Interviewer: One arginine stands out on this target, a two-component response regulator from Bacillota. Here are the sequences we start from.
Target: MIDFDKRKVIVDDVEVHLTPIEYNILSLLAKHHGKVLTHNFIIKEIWGSVIGNETKSLRVFMATLRRKIEKQPANPRYIITEVGVGYRLNDE
Starting binder: SNFDFEGLSSEELLRRAMELAEELANSKEVSPEFVSAARSFRRDVRQAPGNDELIRTQVEIFMGDYGSLEDSEDPLVRELIQAMRAFAARQ

Co-folded model of the target and the binder:
């Protein structure tokens, strides 16, 4: 379970520290939970433009997020890749 | 799956994964995104010979995005994912 409270992120009863970019990405996914957000949509919402923000950069941020919030980053429970489409948050 | 990795060492599994990634990097039957990911995996592992922690990290990153393809209709994709999972299990 992921909670947001006064810019504090709690995952499974443990507080997790996120950088401002990591927090904004997770909050964006949570705002649209259950819906697949495309790479370009996320990049535009977070950085205001897709120019200069490559898909590889977003994959690295997602891997870093998974390492911080997933018990098994290689078999994620929360941050789900829909291959060829984008990412969604599974909050169940 | 029909793939049997039981008798392979971690090194042999990694070598097999590298071979499969090279073959997939030249495939016209998988998405450009997956081709790019396979190329990046090969490059990053090749640049860190003997660095077990970095290699484990690259497998973890790849599996976070593509582990769901373990039952892919493409046998090369299926074997790559299963080889990486077997490698990870030995770590």
């Amino acid at each position: 379970m992921i909670d947001f409270d006064k810019r504090k992120v709690i995952v499974d009863d443990v507080e997790v520290h996120l950088t401002p970019i990591e927090y904004n990405i997770l909050s964006l996914l949570a705002k649209h939970h259950g819906k697949v957000l495309t790479h370009n949509f996320i990049i535009k919402e977070i950085w205001g433009s897709v120019i200069g923000n490559e898909t590889k950069s977003l994959r690295v941020f997602m891997a870093t997020l998974r390492r911080k919030i997933e018990k098994q980053p290689a078999n994620p429970r929360y941050i789900i890749t829909e291959v060829g489409v984008g990412y969604r948050l599974n909050d169940e | 799956s029909n793939f049997d990795f039981e008798g392979l060492s971690s090194e042999e599994l990694l070598r097999r994964a590298m071979e499969l990634a090279e073959e997939l990097a030249n495939s016209k039957e998988v998405s450009p995104e997956f081709v790019s990911a396979a190329r990046s995996f090969r490059r990053d592992v090749r640049q860190a010979p003997g660095n077990d922690e970095l290699i484990r990290t690259q497998v973890e990153i790849f599996m976070g995005d593509y582990g769901s393809l373990e039952d892919s209709e493409d046998p090369l994709v299926r074997e790559l994912i299963q080889a990486m999972r077997a490698f990870a299990a030995r770590q």
Which arginine is it, and what meets it?

Designer: The target's Arg59, on a helix. With the target's Lys56, Arg66 and Arg67, it makes this surface strongly positive. Asp65, on the binder's third helix, forms salt bridges with Arg59 and Arg66 and hydrogen-bonds to Thr81. Nearby, binder Glu60 pairs with Arg67 and rests on Pro73. Greasier contacts surround them: binder Ile61 on Ala63, Met63 on Ala74, and Tyr66 and Leu69 on Val83. On the binder's second helix, Glu33 hydrogen-bonds to the backbone of Gly84. Poses and binding outcomes alike are computed, not measured, and may be mistaken.

Interviewer: Take the mutant with p.Ser40Asp, p.Thr57Tyr and p.Asp65Tyr. Is it a stronger or weaker binder than the starting design?

Designer: Much weaker, by prediction, so the start stays the best design so far. Ser40 on helix 2 and Thr57 on helix 3 had only slight contact with Lys56 and Arg67. Asp65 had far more to lose: tyrosine has no negative charge for Arg59 and Arg66. That probably matters, but the three replacements come together, and the model settles on no reliable pose.

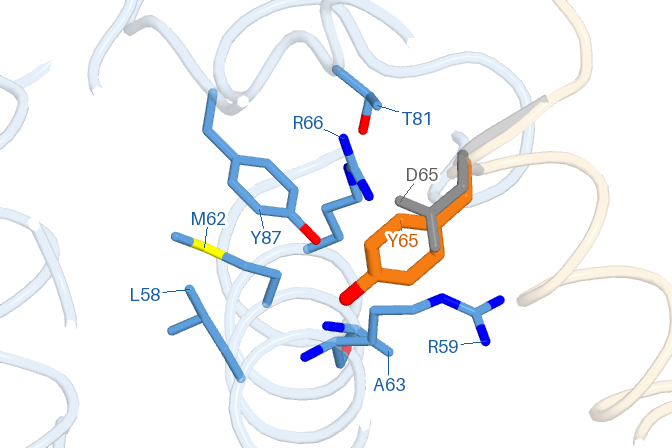
p.Asp65Tyr laid onto the earlier design's pose, with the old side chain gray, the new one orange, and target residues including Arg59, Arg66 and Thr81 blue. Throughout, dashed lines are the polar contacts of just the one model drawn; the description keeps to bonds found in a majority of the models.

Interviewer: Next is p.Ala37Tyr, on helix 2. Does it leave the binder holding the target better or worse than the best design so far?

Designer: Worse, the model predicts, so it is not kept. Ala37 only grazes the target's Arg59, while Tyr37 lies firmly against it, and binder Asp65 also gains contact with Thr81. The contacts therefore don't explain the loss. The ring's bulk may carry a cost they don't show.

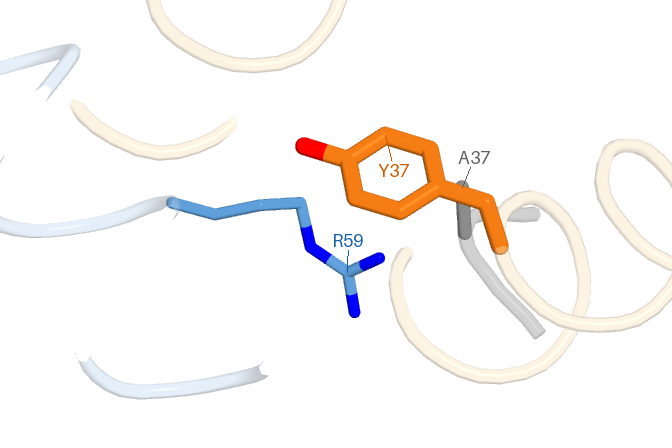
p.Ala37Tyr beside the target's Arg59.

Interviewer: Now p.Asp65Ala, p.Ser68Arg and p.Leu69Met together. Should I expect binding to stay intact or change?

Designer: Expect a large change for the worse, according to the prediction; the best design so far stands. Alanine cannot replace Asp65's salt bridges to Arg59 and Arg66 or its hydrogen bond to Thr81. In the loop after helix 3, Ser68 touched Val83 lightly and Leu69 packed against it. No dependable pose emerges, so the blame can't be divided, though losing the acid is a likely part.

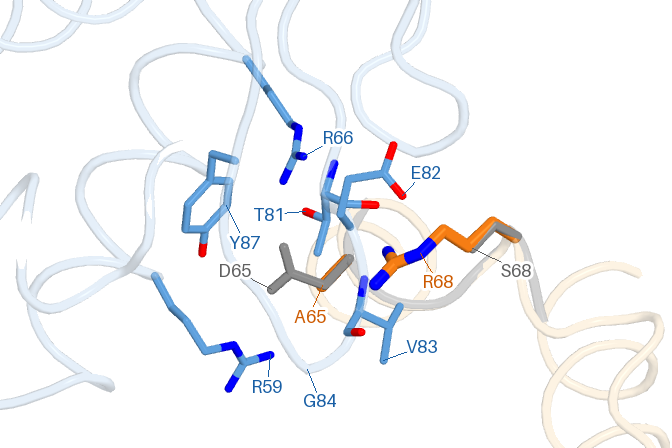
p.Asp65Ala and p.Ser68Arg laid onto the earlier design's pose, near the target's Arg59, Arg66, Thr81 and Val83.

Interviewer: Give me a verdict on p.Met63Leu, on helix 3: tighter, looser or the same?

Designer: Tighter, by prediction, and Leu63 is carried forward. Both side chains pack on the target's Ala74, so the greasy contact survives. Binder Arg85 also gains a hydrogen bond to Ala74's backbone. Leucine's compact shape may simply suit this small neighbor better.

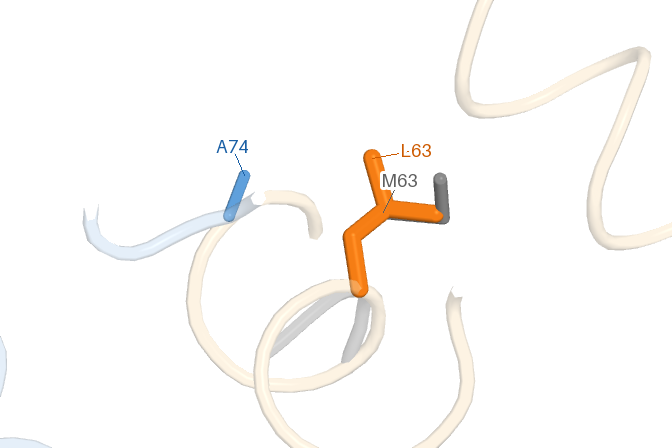
p.Met63Leu against the target's Ala74.

Interviewer: What is the net effect on binding of p.Glu33Asp, p.Ser40Asp and p.Thr57Asp together?

Designer: A predicted net gain, and all three join the best design so far. On helix 2, Asp33 keeps the hydrogen bond to Gly84's backbone, while Asp40 gains a salt bridge with Arg59 and packs on Lys56. On helix 3, Asp57 turns a hydrogen bond with Arg67 into a salt bridge. Binder Asp44 now pairs with Lys56 too. Added negative charge plausibly suits this positive surface, but no single replacement can claim the gain.

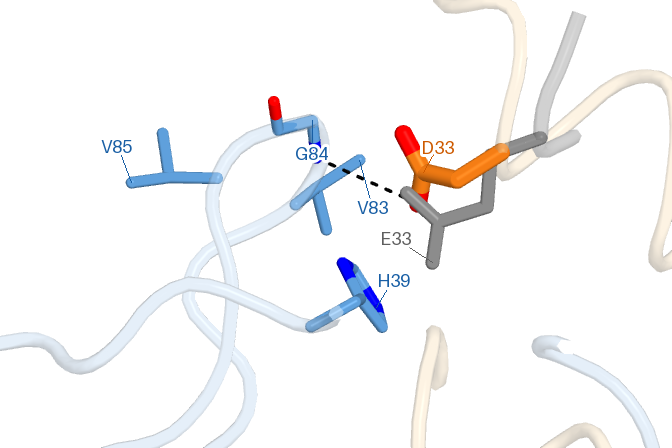
p.Glu33Asp near the target's His39, Val83, Gly84 and Val85.

Interviewer: Might p.Glu60Tyr, on helix 3, be expected to bind the target more poorly?

Designer: Yes, far more poorly in the prediction, and it is dropped. Glu60 forms a salt bridge with Arg67 and packs on Pro73; Tyr60 keeps no steady contact. Asp65 picks up Tyr87, evidently without compensating. The likely reason is the loss of a negative charge facing Arg67.

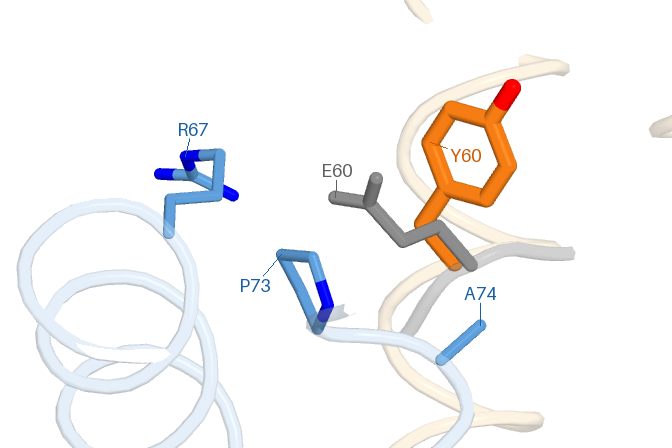
p.Glu60Tyr near the target's Arg67, Pro73 and Ala74.

Interviewer: Consider p.Asp57Leu, p.Glu60Met and p.Asp65Ser, all on helix 3. Stronger or weaker than the best design so far?

Designer: Much weaker, as modelled, so none is kept. Three acids that pair with the target's arginines disappear, and the binder shifts to a different pose. There Leu57 grazes Phe61, Met60 packs on Trp47 and Glu54 and uses its backbone to hydrogen-bond Trp47, and Ser65 bonds to Ile21's backbone. Lost charge pairing probably undoes the original arrangement, though the shares can't be separated.

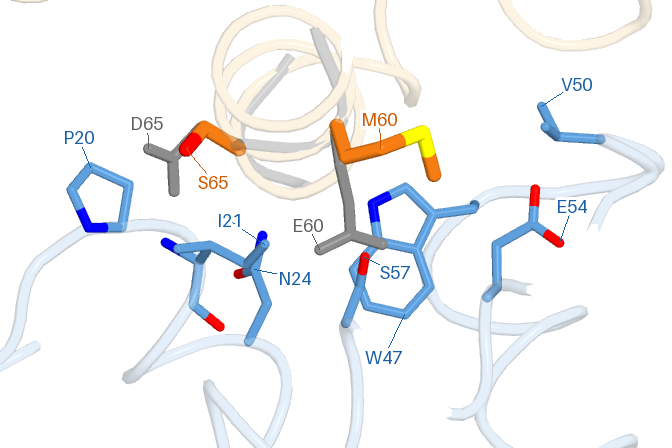
p.Glu60Met and p.Asp65Ser in the new pose, with the old binder laid onto it, near target residues including Ile21, Trp47 and Glu54.

Interviewer: With p.Asp33Glu and p.Glu60Lys, does the binder hold the target better or worse?

Designer: Much worse, the prediction says, and neither is adopted. Glu33 keeps the hydrogen bond to Gly84's backbone and adds contact with His39. Lys60 gives up the Arg67 salt bridge and the Pro73 contact, packing on Ala74 instead. A positive side chain replacing an acid near Arg67 is the likelier problem, but this pair alone can't prove it.

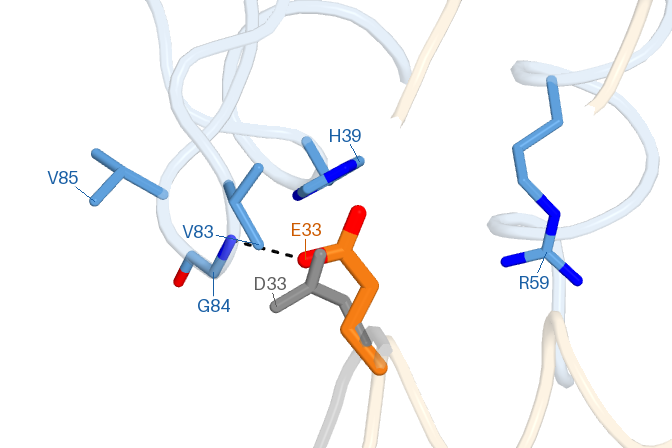
p.Asp33Glu near the target's His39, Arg59, Val83, Gly84 and Val85.

Interviewer: Should p.Asp44Ser, on helix 2, leave binding intact or change it?

Designer: Leave it about intact, by prediction; the best design so far is unchanged. Asp44's salt bridge with Lys56 vanishes, and Ser44 makes no steady contact. That pairing apparently contributes little here, perhaps because other acids already serve this positive patch.

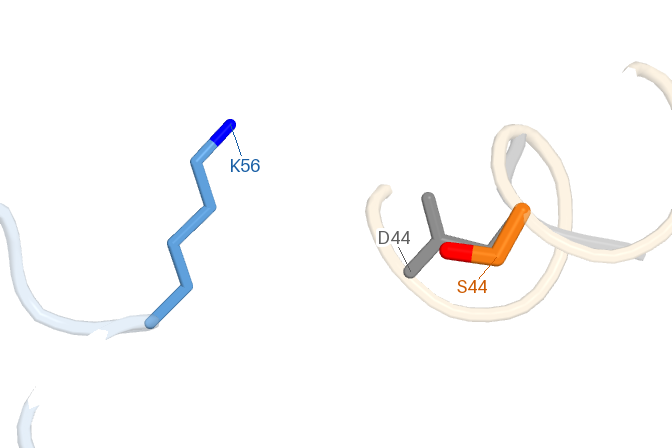
p.Asp44Ser near the target's Lys56.

Interviewer: Your verdict on p.Ala37Gln, p.Leu63Ile and p.Leu69Tyr: tighter, looser or the same?

Designer: Much looser, in the model's estimate, so all three are set aside. Ala37 packed on Arg59, Leu63 on Ala74 and Leu69 on Val83. No trustworthy pose shows what replaces those contacts, and nothing here separates the three effects.

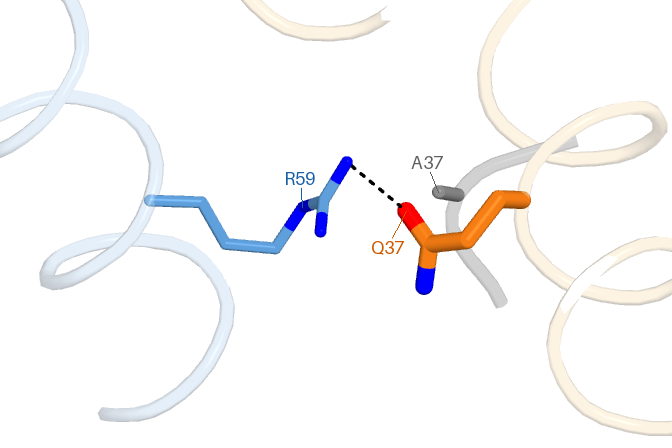
p.Ala37Gln near the target's Arg59.

Interviewer: What is the net effect of p.Glu60Lys by itself?

Designer: A large net loss in predicted binding, so Glu60 stays. Lys60 loses the Arg67 salt bridge and the Pro73 packing, and barely reaches Ala74. Asp33 gains contact with His39, and Ser36 a hydrogen bond to Arg59, but these don't rescue it. Like charges near Arg67 probably repel, and this replacement alone is enough for a large predicted loss.

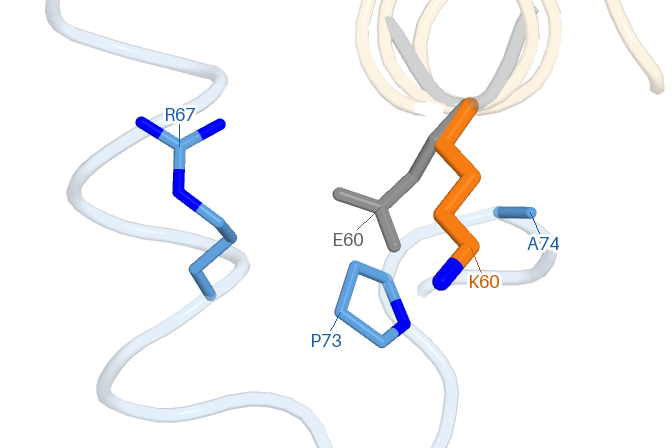
p.Glu60Lys near the target's Arg67, Pro73 and Ala74.

Interviewer: Might p.Ile61Val, on helix 3, bind more poorly?

Designer: No, binding should be about the same, so the best design so far remains. Both side chains pack on the target's Ala63. Valine is slightly smaller but still greasy, which probably suffices.

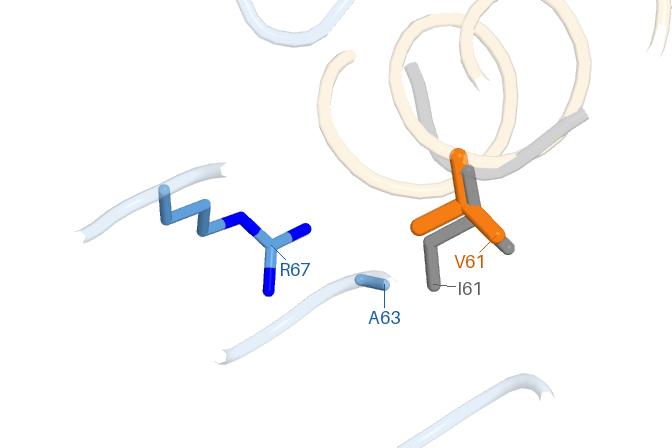
p.Ile61Val near the target's Ala63 and Arg67.

Interviewer: Is the p.Leu63Trp mutant stronger or weaker than the best design so far?

Designer: Much weaker, by prediction, and Leu63 stays. Leucine packs neatly on Ala74; with tryptophan, the model finds no pose it can trust. The far larger side chain is probably too bulky for this spot.

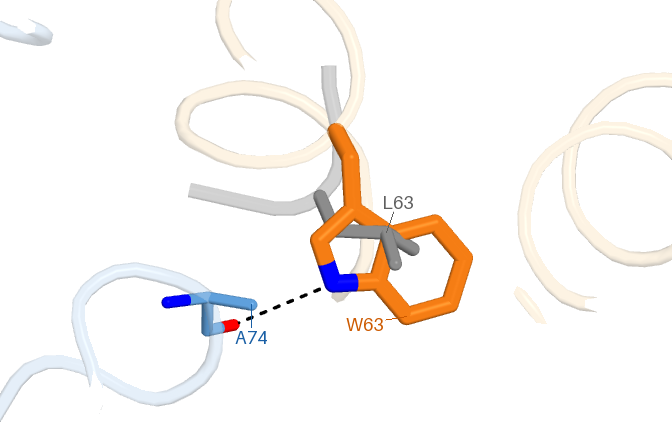
p.Leu63Trp near the target's Ala74.

Interviewer: Do p.Asp40Arg, p.Asp65Glu and p.Tyr66Leu leave the binder holding on better or worse?

Designer: Much worse, as predicted, so none is carried forward. Arg40 puts positive charge where Asp40 paired with Arg59. Glu65 keeps the charge of Asp65 but is longer, and Leu66 removes the aromatic ring resting on Val83. The charge reversal is a plausible culprit, but without a reliable pose the three can't be untangled.

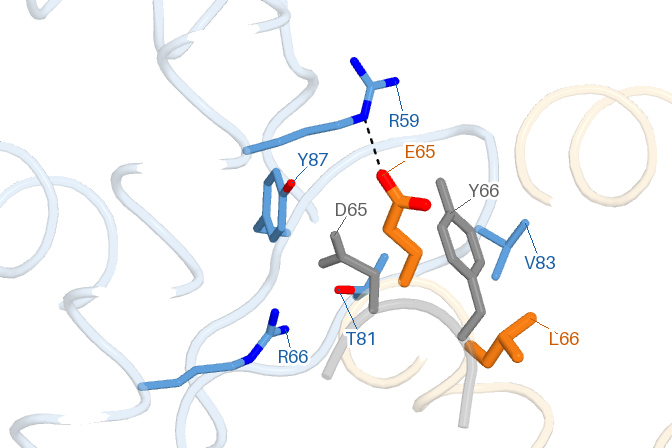
p.Asp65Glu and p.Tyr66Leu near the target's Arg59, Arg66, Thr81, Val83 and Tyr87.

Interviewer: Would p.Ala37Phe with p.Asp65Asn leave binding intact or change it?

Designer: Change it, much for the worse in the prediction; both are rejected. Asn65 is close to aspartate in size but neutral, so it can't form salt bridges with Arg59 and Arg66. That may weigh heavily, yet Phe37 also brings bulk beside Arg59, and no clear pose apportions the loss.

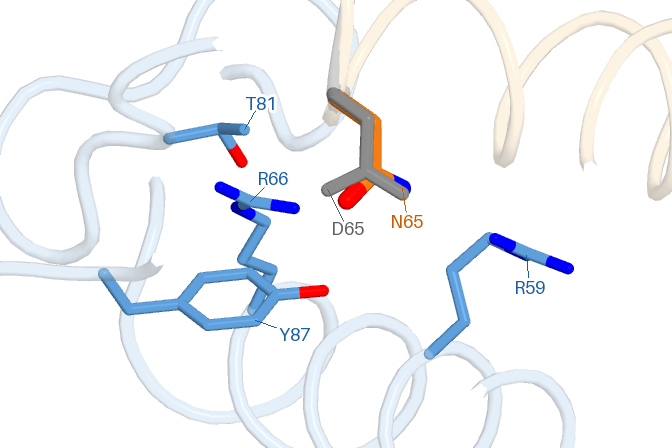
p.Asp65Asn laid onto the earlier design's pose, near the target's Arg59, Arg66, Thr81 and Tyr87.

Interviewer: And p.Ala17Ile, on helix 1: tighter, looser or the same?

Designer: About the same, by prediction, so it isn't adopted. Neither side chain has steady contact with the target, which fits the lack of effect.

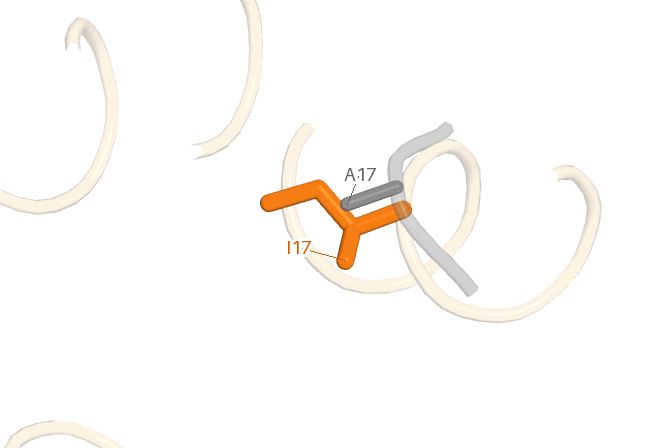
p.Ala17Ile, with no target residue close enough to be drawn.

Interviewer: What is the net effect of p.Glu6Ser with p.Tyr66Phe?

Designer: A net gain in predicted binding, and both are carried forward. Residue 6, in a loop, has no steady contact before or after. On helix 3, Phe66 keeps the aromatic packing on Val83 without tyrosine's polar hydroxyl, which may suit that greasy contact. Ser36 also gains a hydrogen bond to Arg59. Still, the pair was changed together, so the credit stays shared.

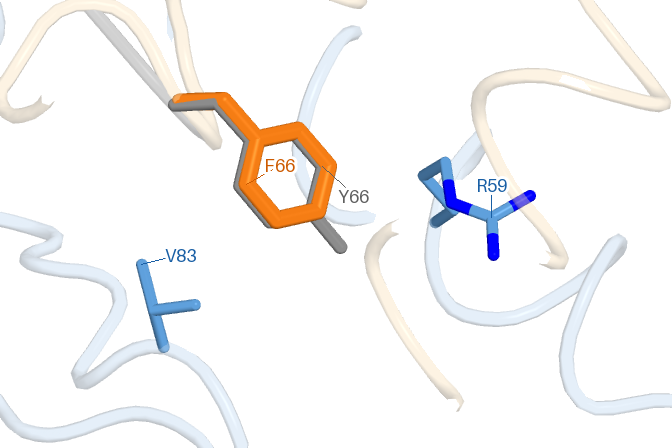
p.Tyr66Phe near the target's Arg59 and Val83.

Interviewer: Might p.Glu60Met and p.Phe66Met together bind more poorly?

Designer: Yes, much more poorly, the model expects, so the best design so far holds. Met60 swaps the Arg67 salt bridge and Pro73 contact for packing on Ala74. Met66 still touches Val83, but packing by Ala37, Asp57 and Asp65 on Arg59, Arg67 and Thr81 is lost. Removing Glu60's charge is a likely contributor; Met66's share is unknown.

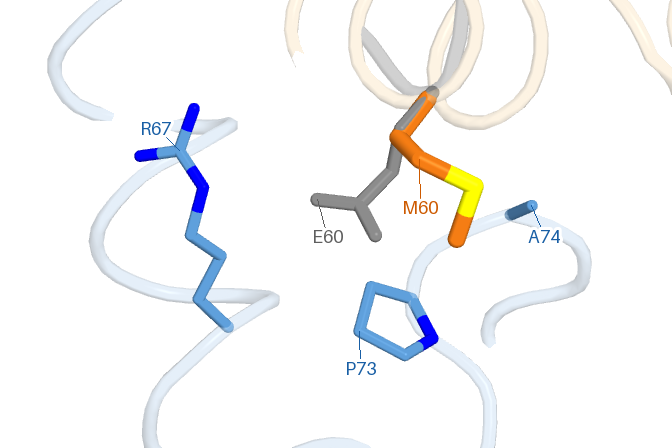
p.Glu60Met near the target's Arg67, Pro73 and Ala74.

Interviewer: Is p.Ser31Pro, in the loop before helix 2, stronger or weaker?

Designer: Neither; it is predicted to be about on par, and it isn't adopted. Pro31 packs on Val83 and Gly84, where Ser31 made only slight contact, and Asp33 adds contact with Val83. Why that brings no gain, the contacts don't say.

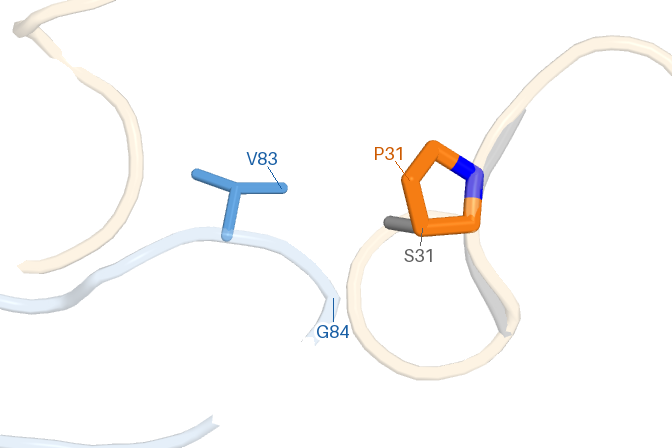
p.Ser31Pro near the target's Val83 and Gly84.

Interviewer: So which design finishes best?

Designer: The one carrying Ser6, Asp33, Asp40, Asp57, Leu63 and Phe66, predicted to bind far better than the start, with a confidently modelled interface.
Final binder: SNFDFSGLSSEELLRRAMELAEELANSKEVSPDFVSAARDFRRDVRQAPGNDELIRDQVEIFLGDFGSLEDSEDPLVRELIQAMRAFAARQ

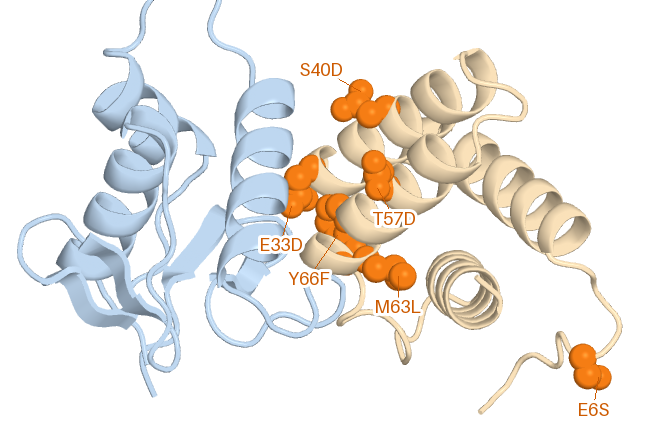
The whole final complex, with the target pale blue, the binder pale orange, and side chains that differ from the start as orange spheres.

Interviewer: What does this target want from a binder?

Designer: The predictions favor acids facing its arginines. Glu60 has the clearest support: tyrosine or lysine alone brings a large predicted loss, so avoid neutral or positive side chains there. Keep Asp65 as well; every mutant replacing it fares far worse, though always alongside other replacements. Asp40 and Asp57 fit the same pattern, but their gain is shared with Asp33, which holds Gly84's backbone.

Position 63 favors a compact greasy side chain on Ala74: leucine beats methionine, and tryptophan is strongly disfavored. Position 66 seems to favor an aromatic on Val83, with phenylalanine the tentative choice. Leu69 is worth keeping, though its replacements are never tested alone. At 37, stay small, since tyrosine alone is predicted to hurt. Position 61 tolerates isoleucine or valine, and position 44 doesn't need its acid. More contact is no guarantee of stronger predicted binding; matching charge and size looks like the better guide.